# Sequence changes in a three-helix minibinder against a bacterial acyl-homoserine-lactone synthase

The surface covered by the binder belongs to acyl-homoserine-lactone synthase, a bacterial enzyme that makes signalling molecules used in quorum sensing. The chain modelled here may be one domain of it.

Target sequence: MFNIYSVNYASMSNEKSEDLFMLRKNTFKDRLQWAVDCSDGKEVDQFDNDKTNYIFGVENGMIICGTRMIDMKYQNMLNSTFSSFFNNVNIPEGNYIESTRFFVDKERTHSLLGRKFPVTMALFLSLINYAQQHHYDGILAVASHAMMHIIRTSGWNVTVLETGVSEKR

Starting binder, 74 residues: SPVDENKNQALNLIRGQVRILKKEFKKDDPSMTKAEIQKAVAKEMKRLLDVAKDKFSPDTMKEMKKKAKETINE

Computed backbone of the complex, before any changes:
Amino acid sequence: MFNIYSVNYASMSNEKSEDLFMLRKNTFKDRLQWAVDCSDGKEVDQFDNDKTNYIFGVENGMIICGTRMIDMKYQNMLNSTFSSFFNNVNIPEGNYIESTRFFVDKERTHSLLGRKFPVTMALFLSLINYAQQHHYDGILAVASHAMMHIIRTSGWNVTVLETGVSEKR
Amino acid sequence: SPVDENKNQALNLIRGQVRILKKEFKKDDPSMTKAEIQKAVAKEMKRLLDVAKDKFSPDTMKEMKKKAKETINE
Repeated sequence: MFNIYSVNYASMSNEKSEDLFMLRKNTFKDRLQWAVDCSDGKEVDQFDNDKTNYIFGVENGMIICGTRMIDMKYQNMLNSTFSSFFNNVNIPEGNYIESTRFFVDKERTHSLLGRKFPVTMALFLSLINYAQQHHYDGILAVASHAMMHIIRTSGWNVTVLETGVSEKR
Repeated sequence: SPVDENKNQALNLIRGQVRILKKEFKKDDPSMTKAEIQKAVAKEMKRLLDVAKDKFSPDTMKEMKKKAKETINE
């Protein structure tokens, strides 16, 4: 049965953390060729720490999809790595979370769930639920043009706060 | 209210996914009838809603199921 879980970095089993960080390497380094740091077949950075939470979907004991979430009160990619872009945005006061490293493994999806199962939508709904359950006022993300197209096509009503031209992240 | 805004976003996503699936089924097999597409989309949306059932209140889930059915039958 496909299920979506949320877990803190410190509470994640060794087995799940190995699978998650290997899938992140396969997605962001191997497939998308982002400039990310990898070692021992895994993609992990300084923002993967005890302040970090994850949502991921599992079928047959295998991670299918996931994203990383960090409360904006902690150091994260938006307020550190991308602070020059983020400092130019003006958002209402409130509590926000950052979502990064959003991925869907298409091969696992197709083999375990079928081509038409809407994994991305399941993950989007889970993000909305997580933000509501934890009393966040909004979700902040850095999205490529491709990801922005997926979001707009999904019907999710999002606001573009700042845009830039840059290499793949 | 924040709860109503989150519910509205979930309903928008449900409507969007139905429309995406309708287009994908027709693209993959142009010979499918409207009724065949509706049945196939309903099957995938039921699987999605079953995944979501423990994440939203029963009232929100009822509205999400209603939105899916309405959009499928458009």

The covered surface was largely nonpolar, with a charged edge. At its centre, target helix residues Met121, Leu125 and Ile128 formed a greasy ridge, flanked by Phe117 and Pro118 on one side and Trp156 on the other. Target residues Arg115 and Lys116 supplied positive charge, while Asn129, Gln132 and Asn157 offered polar groups. Binder helices 1 and 2 lay over the ridge: Leu13 and Leu48 packed against it, and Asp28 formed a salt bridge with Arg115 and Lys116.

All structures and outcomes below were computed, not measured; the binding effects are forecasts and may be mistaken. Each mutant was compared with the incumbent, the best design up to that point.

## 1. Leu21 to Arg

In the mutant with Leu21 to Arg, on binder helix 1, the modelled interface deteriorated severely, and the starting design remained the incumbent. Leu21 had packed against target Lys116. With Arg21 the model could not settle on a trustworthy placement of the binder, so no new contacts can be read. A likely reason is charge: the replacement put a positive side chain near target Lys116 and Arg115, which are also positive.

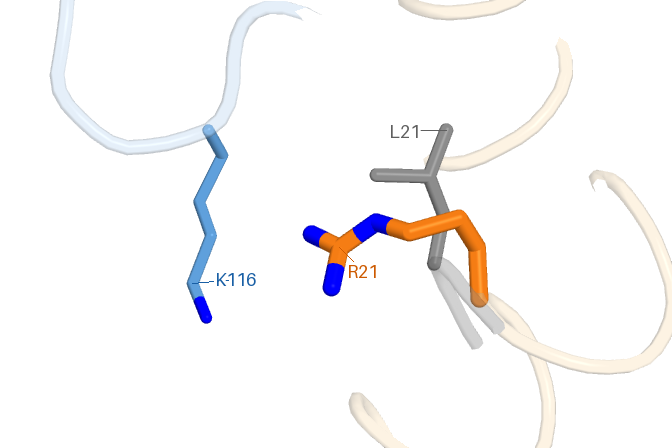
Leu21 to Arg in the binder, with the old side chain in gray, the new one in orange and target residue Lys116 in blue. Only one of the repeated predictions is pictured each time, with dashes for its possible hydrogen bonds; the text follows the consensus of the predictions, so the two can differ.

## 2. Glu44 to Leu

The mutant carrying Glu44 to Leu, on binder helix 2, ranked better and became the incumbent. Glu44 had rested against target Lys116. Leu44 kept that contact and added one with target Phe117. The gain probably reflects the nonpolar side chain suiting the aromatic ring of Phe117, which outweighed any attraction lost between Glu44 and the lysine.

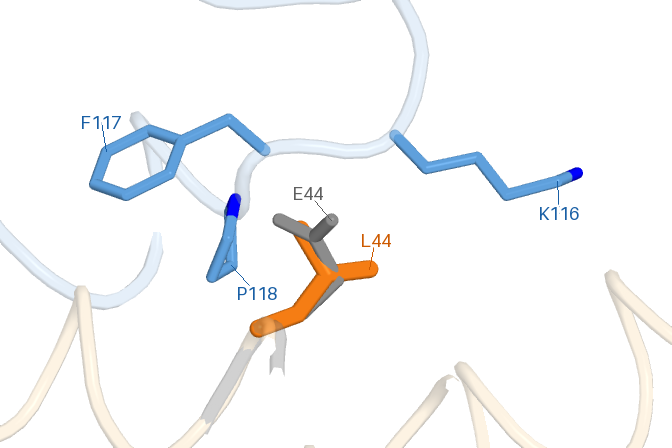
Glu44 to Leu in the binder, shown with target residues Lys116, Phe117 and Pro118.

## 3. Glu5 to Leu, Asn6 to Asp, Gln17 to Ala and Phe25 to Tyr

Four replacements were combined here: Glu5 to Leu and Asn6 to Asp near the N-terminus, and Gln17 to Ala and Phe25 to Tyr on helix 1. The mutant ranked worse, and the incumbent was kept. Position 5 had no lasting contact with the target before or after. Asn6 had packed on target Ile128 and Gln132 and hydrogen-bonded to Gln132; Asp6 merely grazed Gln132. Ala17 held on to Met121 but lost Pro118, as expected of a shorter side chain. Tyr25 stayed against Lys116, as Phe25 had. Leu13 also lost its contact with Met121. The thinner contacts fit the outcome, but the blame cannot be divided among the four.

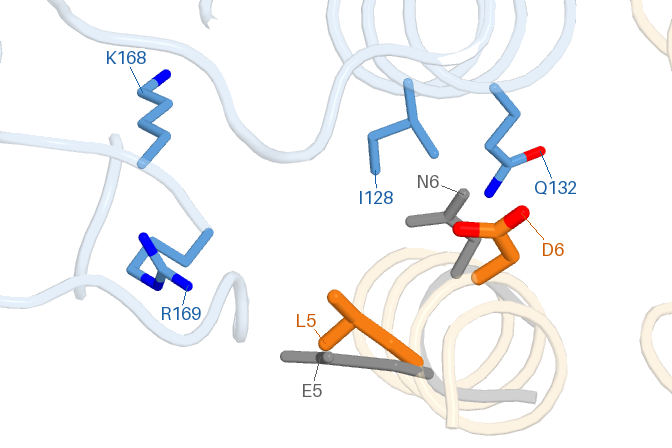
Glu5 to Leu and Asn6 to Asp in the binder, shown with target residues Ile128, Gln132, Lys168 and Arg169.

## 4. Ser1 to Met

With Ser1 to Met, at the binder's first residue, the mutant was less likely to bind, by the model, and was not carried forward. Ser1 had made no steady contact with the target. Met1 packed on target Ala131 and formed a backbone-to-backbone hydrogen bond with Tyr136. These are gains on paper, so the contacts do not explain the poorer ranking.

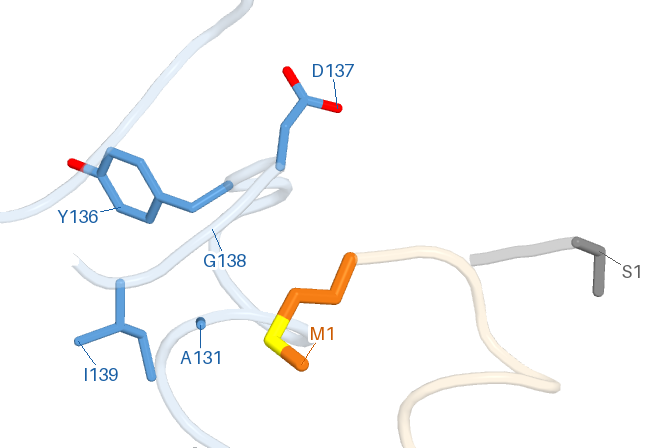
Ser1 to Met in the binder, with the old binder laid onto the new pose and target residues Ala131, Tyr136, Asp137, Gly138 and Ile139 drawn.

## 5. Asp4 to His, Glu5 to Leu, Asn6 to Gly and Ala52 to Phe

This mutant joined three neighbouring replacements, Asp4 to His, Glu5 to Leu and Asn6 to Gly, with Ala52 to Phe on helix 2. The modelled interface improved, and the mutant became the incumbent. Positions 4 and 5 had previously lacked steady contacts. His4 now made a backbone hydrogen bond to target Trp156 and another hydrogen bond to Thr159, while Leu5 packed among Ile128, Ala131, Asp137, Gly138 and Ile139. Gly6 kept only light touches on Ile128 and Gln132. Phe52 packed on Ala122, Leu125 and Ser126, where Ala52 had only brushed Leu125.

The binder's first residues also drew in: Ser1 paired backbone-to-backbone with Ala141, and Pro2 did so with Thr159. In exchange, Leu13 lost Ile128, Lys55 lost its packing on Asn129, and Phe56 lost Leu125. The added nonpolar contact probably helped, though no single replacement can be credited.

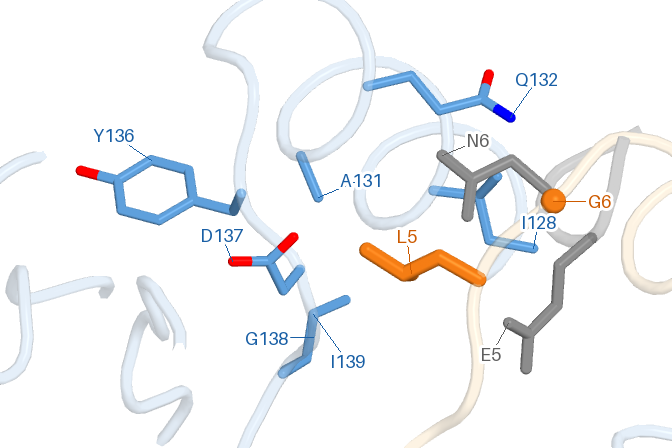
Glu5 to Leu and Asn6 to Gly in the binder, with the old binder laid onto the new pose and target residues Ile128, Ala131, Gln132, Tyr136, Asp137, Gly138 and Ile139 drawn.

## 6. Gly6 to Asp

The mutant with Gly6 to Asp, in the loop before helix 1, ranked level with the incumbent, which was retained. Gly6 had lightly touched target Ile128 and Gln132; Asp6 touched only Gln132, and just as lightly. Around it, His4 lost its backbone hydrogen bond to Trp156 and Gln9 lost its packing there, while Leu5 gained Tyr136. With so little contact from either side chain, a small effect is unsurprising.

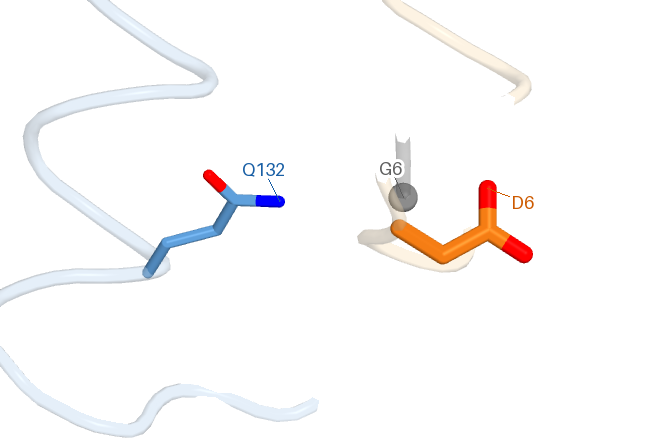
Gly6 to Asp in the binder, shown with target residue Gln132.

## 7. Ser1 to Leu

Ser1 to Leu gave a mutant that ranked worse, leaving the incumbent in place. Ser1 had contributed a backbone-to-backbone hydrogen bond with target Ala141. Leu1 instead packed on Met148, Val158, Thr159 and Val160. That is a broad nonpolar contact in exchange for one hydrogen bond, and the contacts alone do not account for the result.

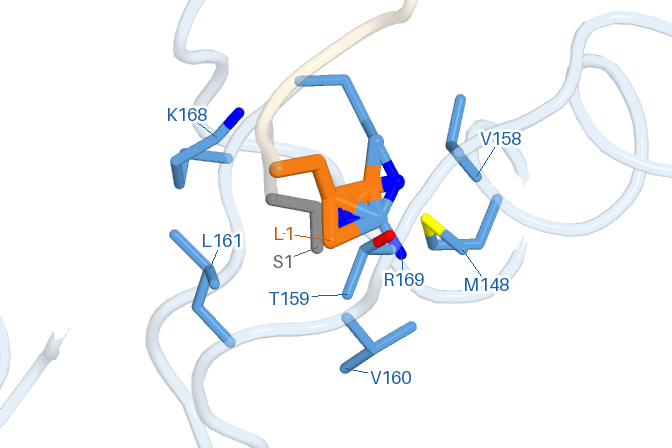
Ser1 to Leu in the binder, shown with target residues Met148, Val158, Thr159, Val160, Leu161, Lys168 and Arg169.

## 8. Phe56 to Ile

When Phe56 to Ile was made in the loop after helix 2, the modelled interface deteriorated, and the replacement was dropped. Phe56 had packed on target Asn129; Ile56 only skimmed it. Leu13 regained Ile128 and Phe52 reached Ile4, but the backbone pairings of Ser1 and Pro2 disappeared. The smaller, non-aromatic side chain probably covered Asn129 less well.

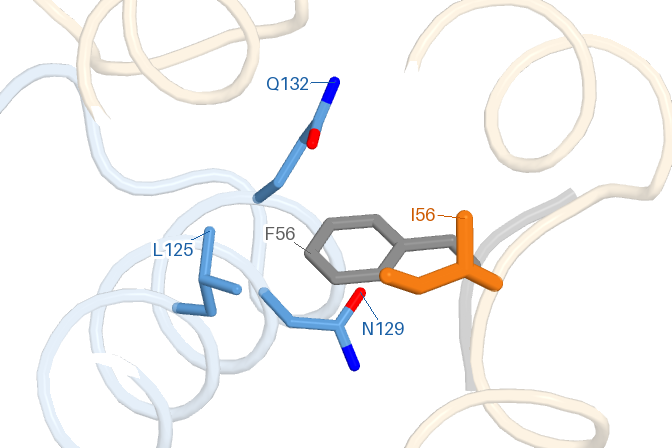
Phe56 to Ile in the binder, shown with target residues Leu125, Asn129 and Gln132.

## 9. Gly6 to Ala

Gly6 to Ala left the mutant about equal to the incumbent, which stayed in place. Ala6 packed on target Gln132, a firmer contact than Gly6 had made, but lost the light touch on Ile128. Elsewhere, Ser1 and Pro2 gave up their backbone pairings with Ala141 and Thr159. A single added methyl is a small change, consistent with the level ranking.

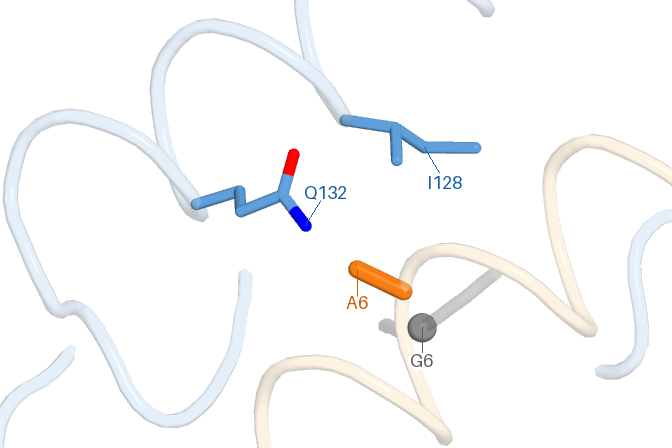
Gly6 to Ala in the binder, shown with target residues Ile128 and Gln132.

## 10. Val51 to Lys

The mutant bearing Val51 to Lys, on helix 2, ranked far worse and was rejected. Val51 had packed on target Phe2. Lys51 still did, and its side chain also hydrogen-bonded to the backbone of Phe2. The extra bond did not rescue the design, perhaps because a charged group is poorly suited to a place beside a nonpolar ring.

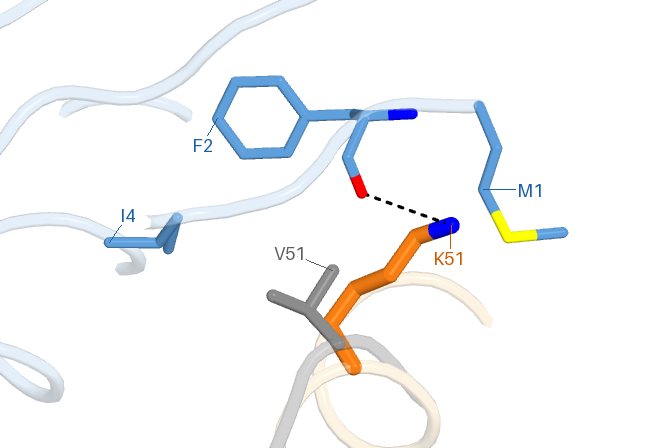
Val51 to Lys in the binder, shown with target residues Met1, Phe2 and Ile4.

## 11. Leu21 to Arg, in the newer background

Made now in the incumbent from mutant 5, Leu21 to Arg ranked worse, and the incumbent held. Leu21 had by this stage only lightly touched target Lys116. This time the pose could be read: Arg21 hydrogen-bonded through its side chain to the backbone of Lys116 and packed on Pro118. Even so, the N-terminal segment lost contacts with Val158, Thr159 and Leu161. As in the first mutant, placing positive charge beside Lys116 is the likeliest fault.

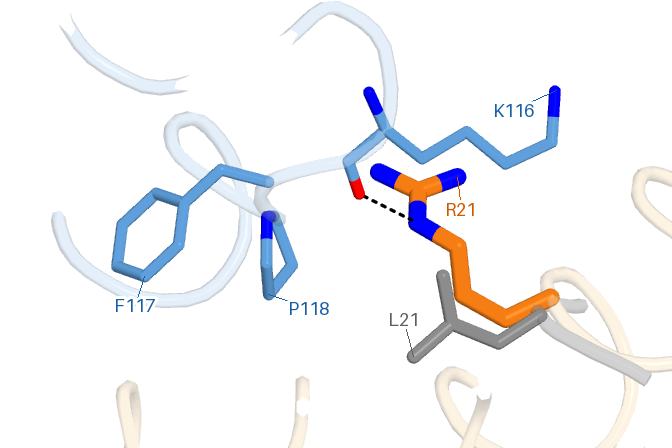
Leu21 to Arg in the binder, shown with target residues Lys116, Phe117 and Pro118.

## 12. Gln9 to Leu

Gln9 to Leu, in the loop leading into helix 1, made no clear difference to the ranking, and the incumbent was kept. Gln9 had packed on target Trp156 and Asn157, with a side-chain hydrogen bond to the backbone of Asn157. Leu9 gave up Asn157 altogether, kept Trp156 and gained Ile128. Nonpolar contact may have offset the lost polar one.

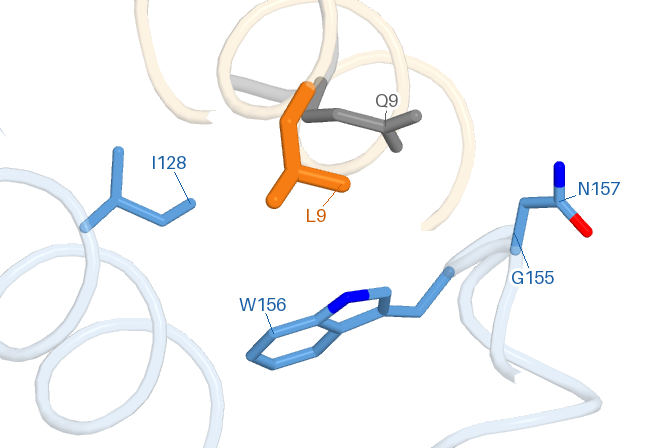
Gln9 to Leu in the binder, shown with target residues Ile128, Gly155, Trp156 and Asn157.

## 13. Ile14 to Lys

With Ile14 to Lys on helix 1, the mutant was less likely to bind, by the model, and did not advance. Ile14 had lightly touched target Leu125, whereas Lys14 packed on it more fully. More contact did not mean a better ranking here, plausibly because a charged side chain is a poor partner for leucine.

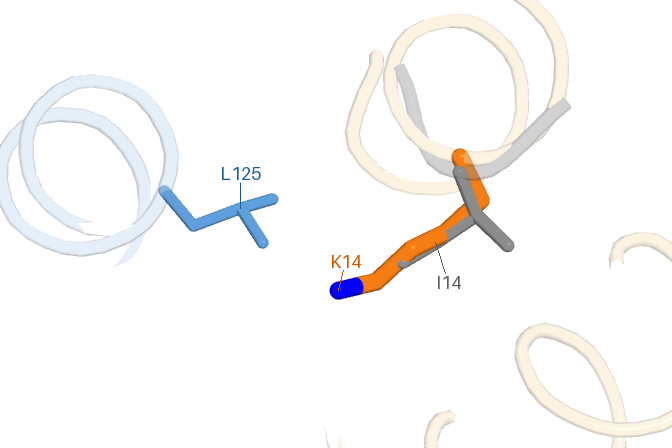
Ile14 to Lys in the binder, shown with target residue Leu125.

## 14. Ala10 to Leu

Ala10 to Leu, at the start of helix 1, produced a mutant that ranked better and took over as the incumbent. Ala10 had only brushed target Leu125 and Ile128; Leu10 packed properly on Ile128. The first residues also shifted, with Ser1 now pairing with Ala143 and Pro2 with Leu161, and Pro2 packing on Phe86. The larger nonpolar side chain probably suited Ile128.

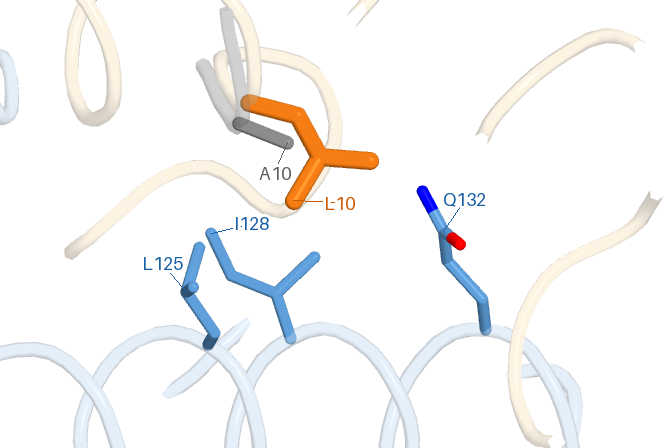
Ala10 to Leu in the binder, shown with target residues Leu125, Ile128 and Gln132.

## 15. Phe56 to Trp

Phe56 to Trp yielded a mutant that ranked on a par with the incumbent, so nothing changed. Phe56 had packed on target Asn129. Trp56 kept that contact, added Leu125 and formed a hydrogen bond to Gln132, but Met64 lost its own packing on Leu125. Both side chains are large and aromatic, which fits their similar ranking.

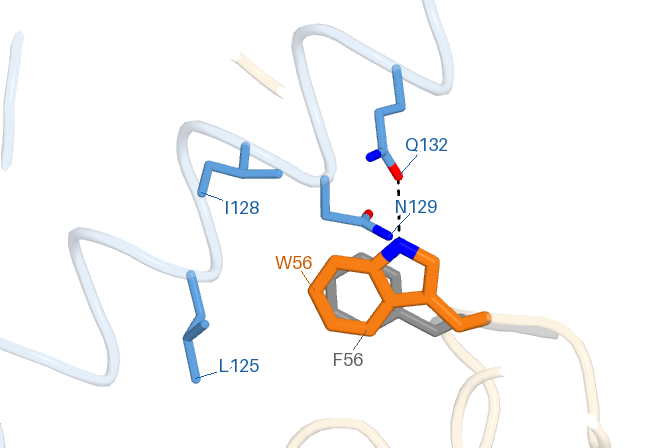
Phe56 to Trp in the binder, shown with target residues Leu125, Asn129 and Gln132, and Ile128 nearby.

## 16. Gly6 to Asp, in the newer background

In the incumbent containing Leu10, Gly6 to Asp made the modelled interface deteriorate, and the incumbent was retained. Gly6 had formed a backbone hydrogen bond to target Trp156; Asp6 had no lasting contact. Leu5 gained Ala131, Asp137 and Gly138, but Ser1 and Pro2 lost their pairings with Ala143 and Leu161. The lost contacts fit the poorer ranking, though the same replacement had been neutral before Leu10 was present.

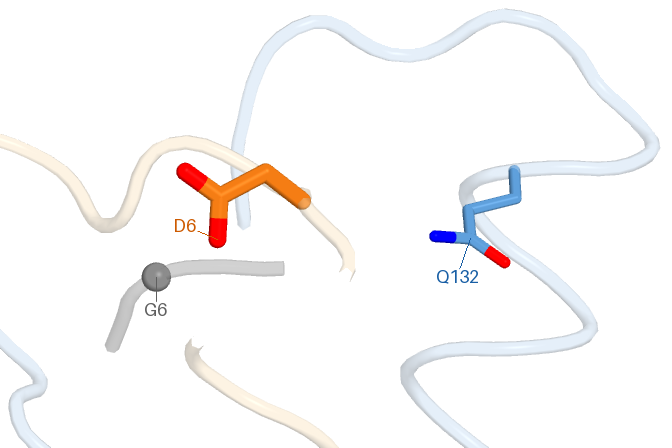
Gly6 to Asp in the binder, with the old binder laid onto the new pose and target residue Gln132 drawn.

## The best design and what this target wants

The best design overall was mutant 14, which combined Glu44 to Leu, the four replacements of mutant 5 and Ala10 to Leu. It ranked far better than the starting design, and its predicted interface was confident.

Best binder: SPVHLGKNQLLNLIRGQVRILKKEFKKDDPSMTKAEIQKAVAKLMKRLLDVFKDKFSPDTMKEMKKKAKETINE

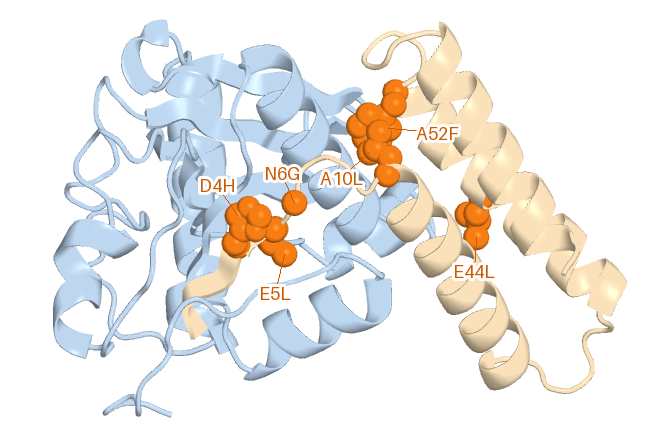
The whole final complex, with the target in pale blue, the binder in pale orange and the side chains that differ from the start as orange spheres.

The predictions favored nonpolar side chains over the target's central ridge. Leu10 on Ile128 and Leu44 beside Phe117 were each supported by a single replacement. Phe52 on Ala122 and Leu125, and His4 and Leu5 along the target's strand, arrived together, so their separate worth is unknown; Leu5 also appeared in a losing combination, where it touched nothing.

Positions 14 and 51 were predicted to do better with Ile and Val than with Lys, even when the lysine made more contacts. Position 21 favored Leu over Arg in both backgrounds, and Asp28 was the better-matched partner for the positive Arg115 and Lys116. Position 56 appeared to need a large aromatic: Phe and Trp ranked alike, Ile worse.

The N-terminal end called for more caution. Ser1 outranked both Met and Leu, for reasons the contacts do not show. Position 6 tolerated Gly or Ala, while Asp was neutral in one background and harmful in another. Position 9 accepted Gln or Leu. Overall, the model favored filling the greasy ridge, keeping added positive charge away from it and from Lys116, and not treating a longer list of contacts as proof of a better binder.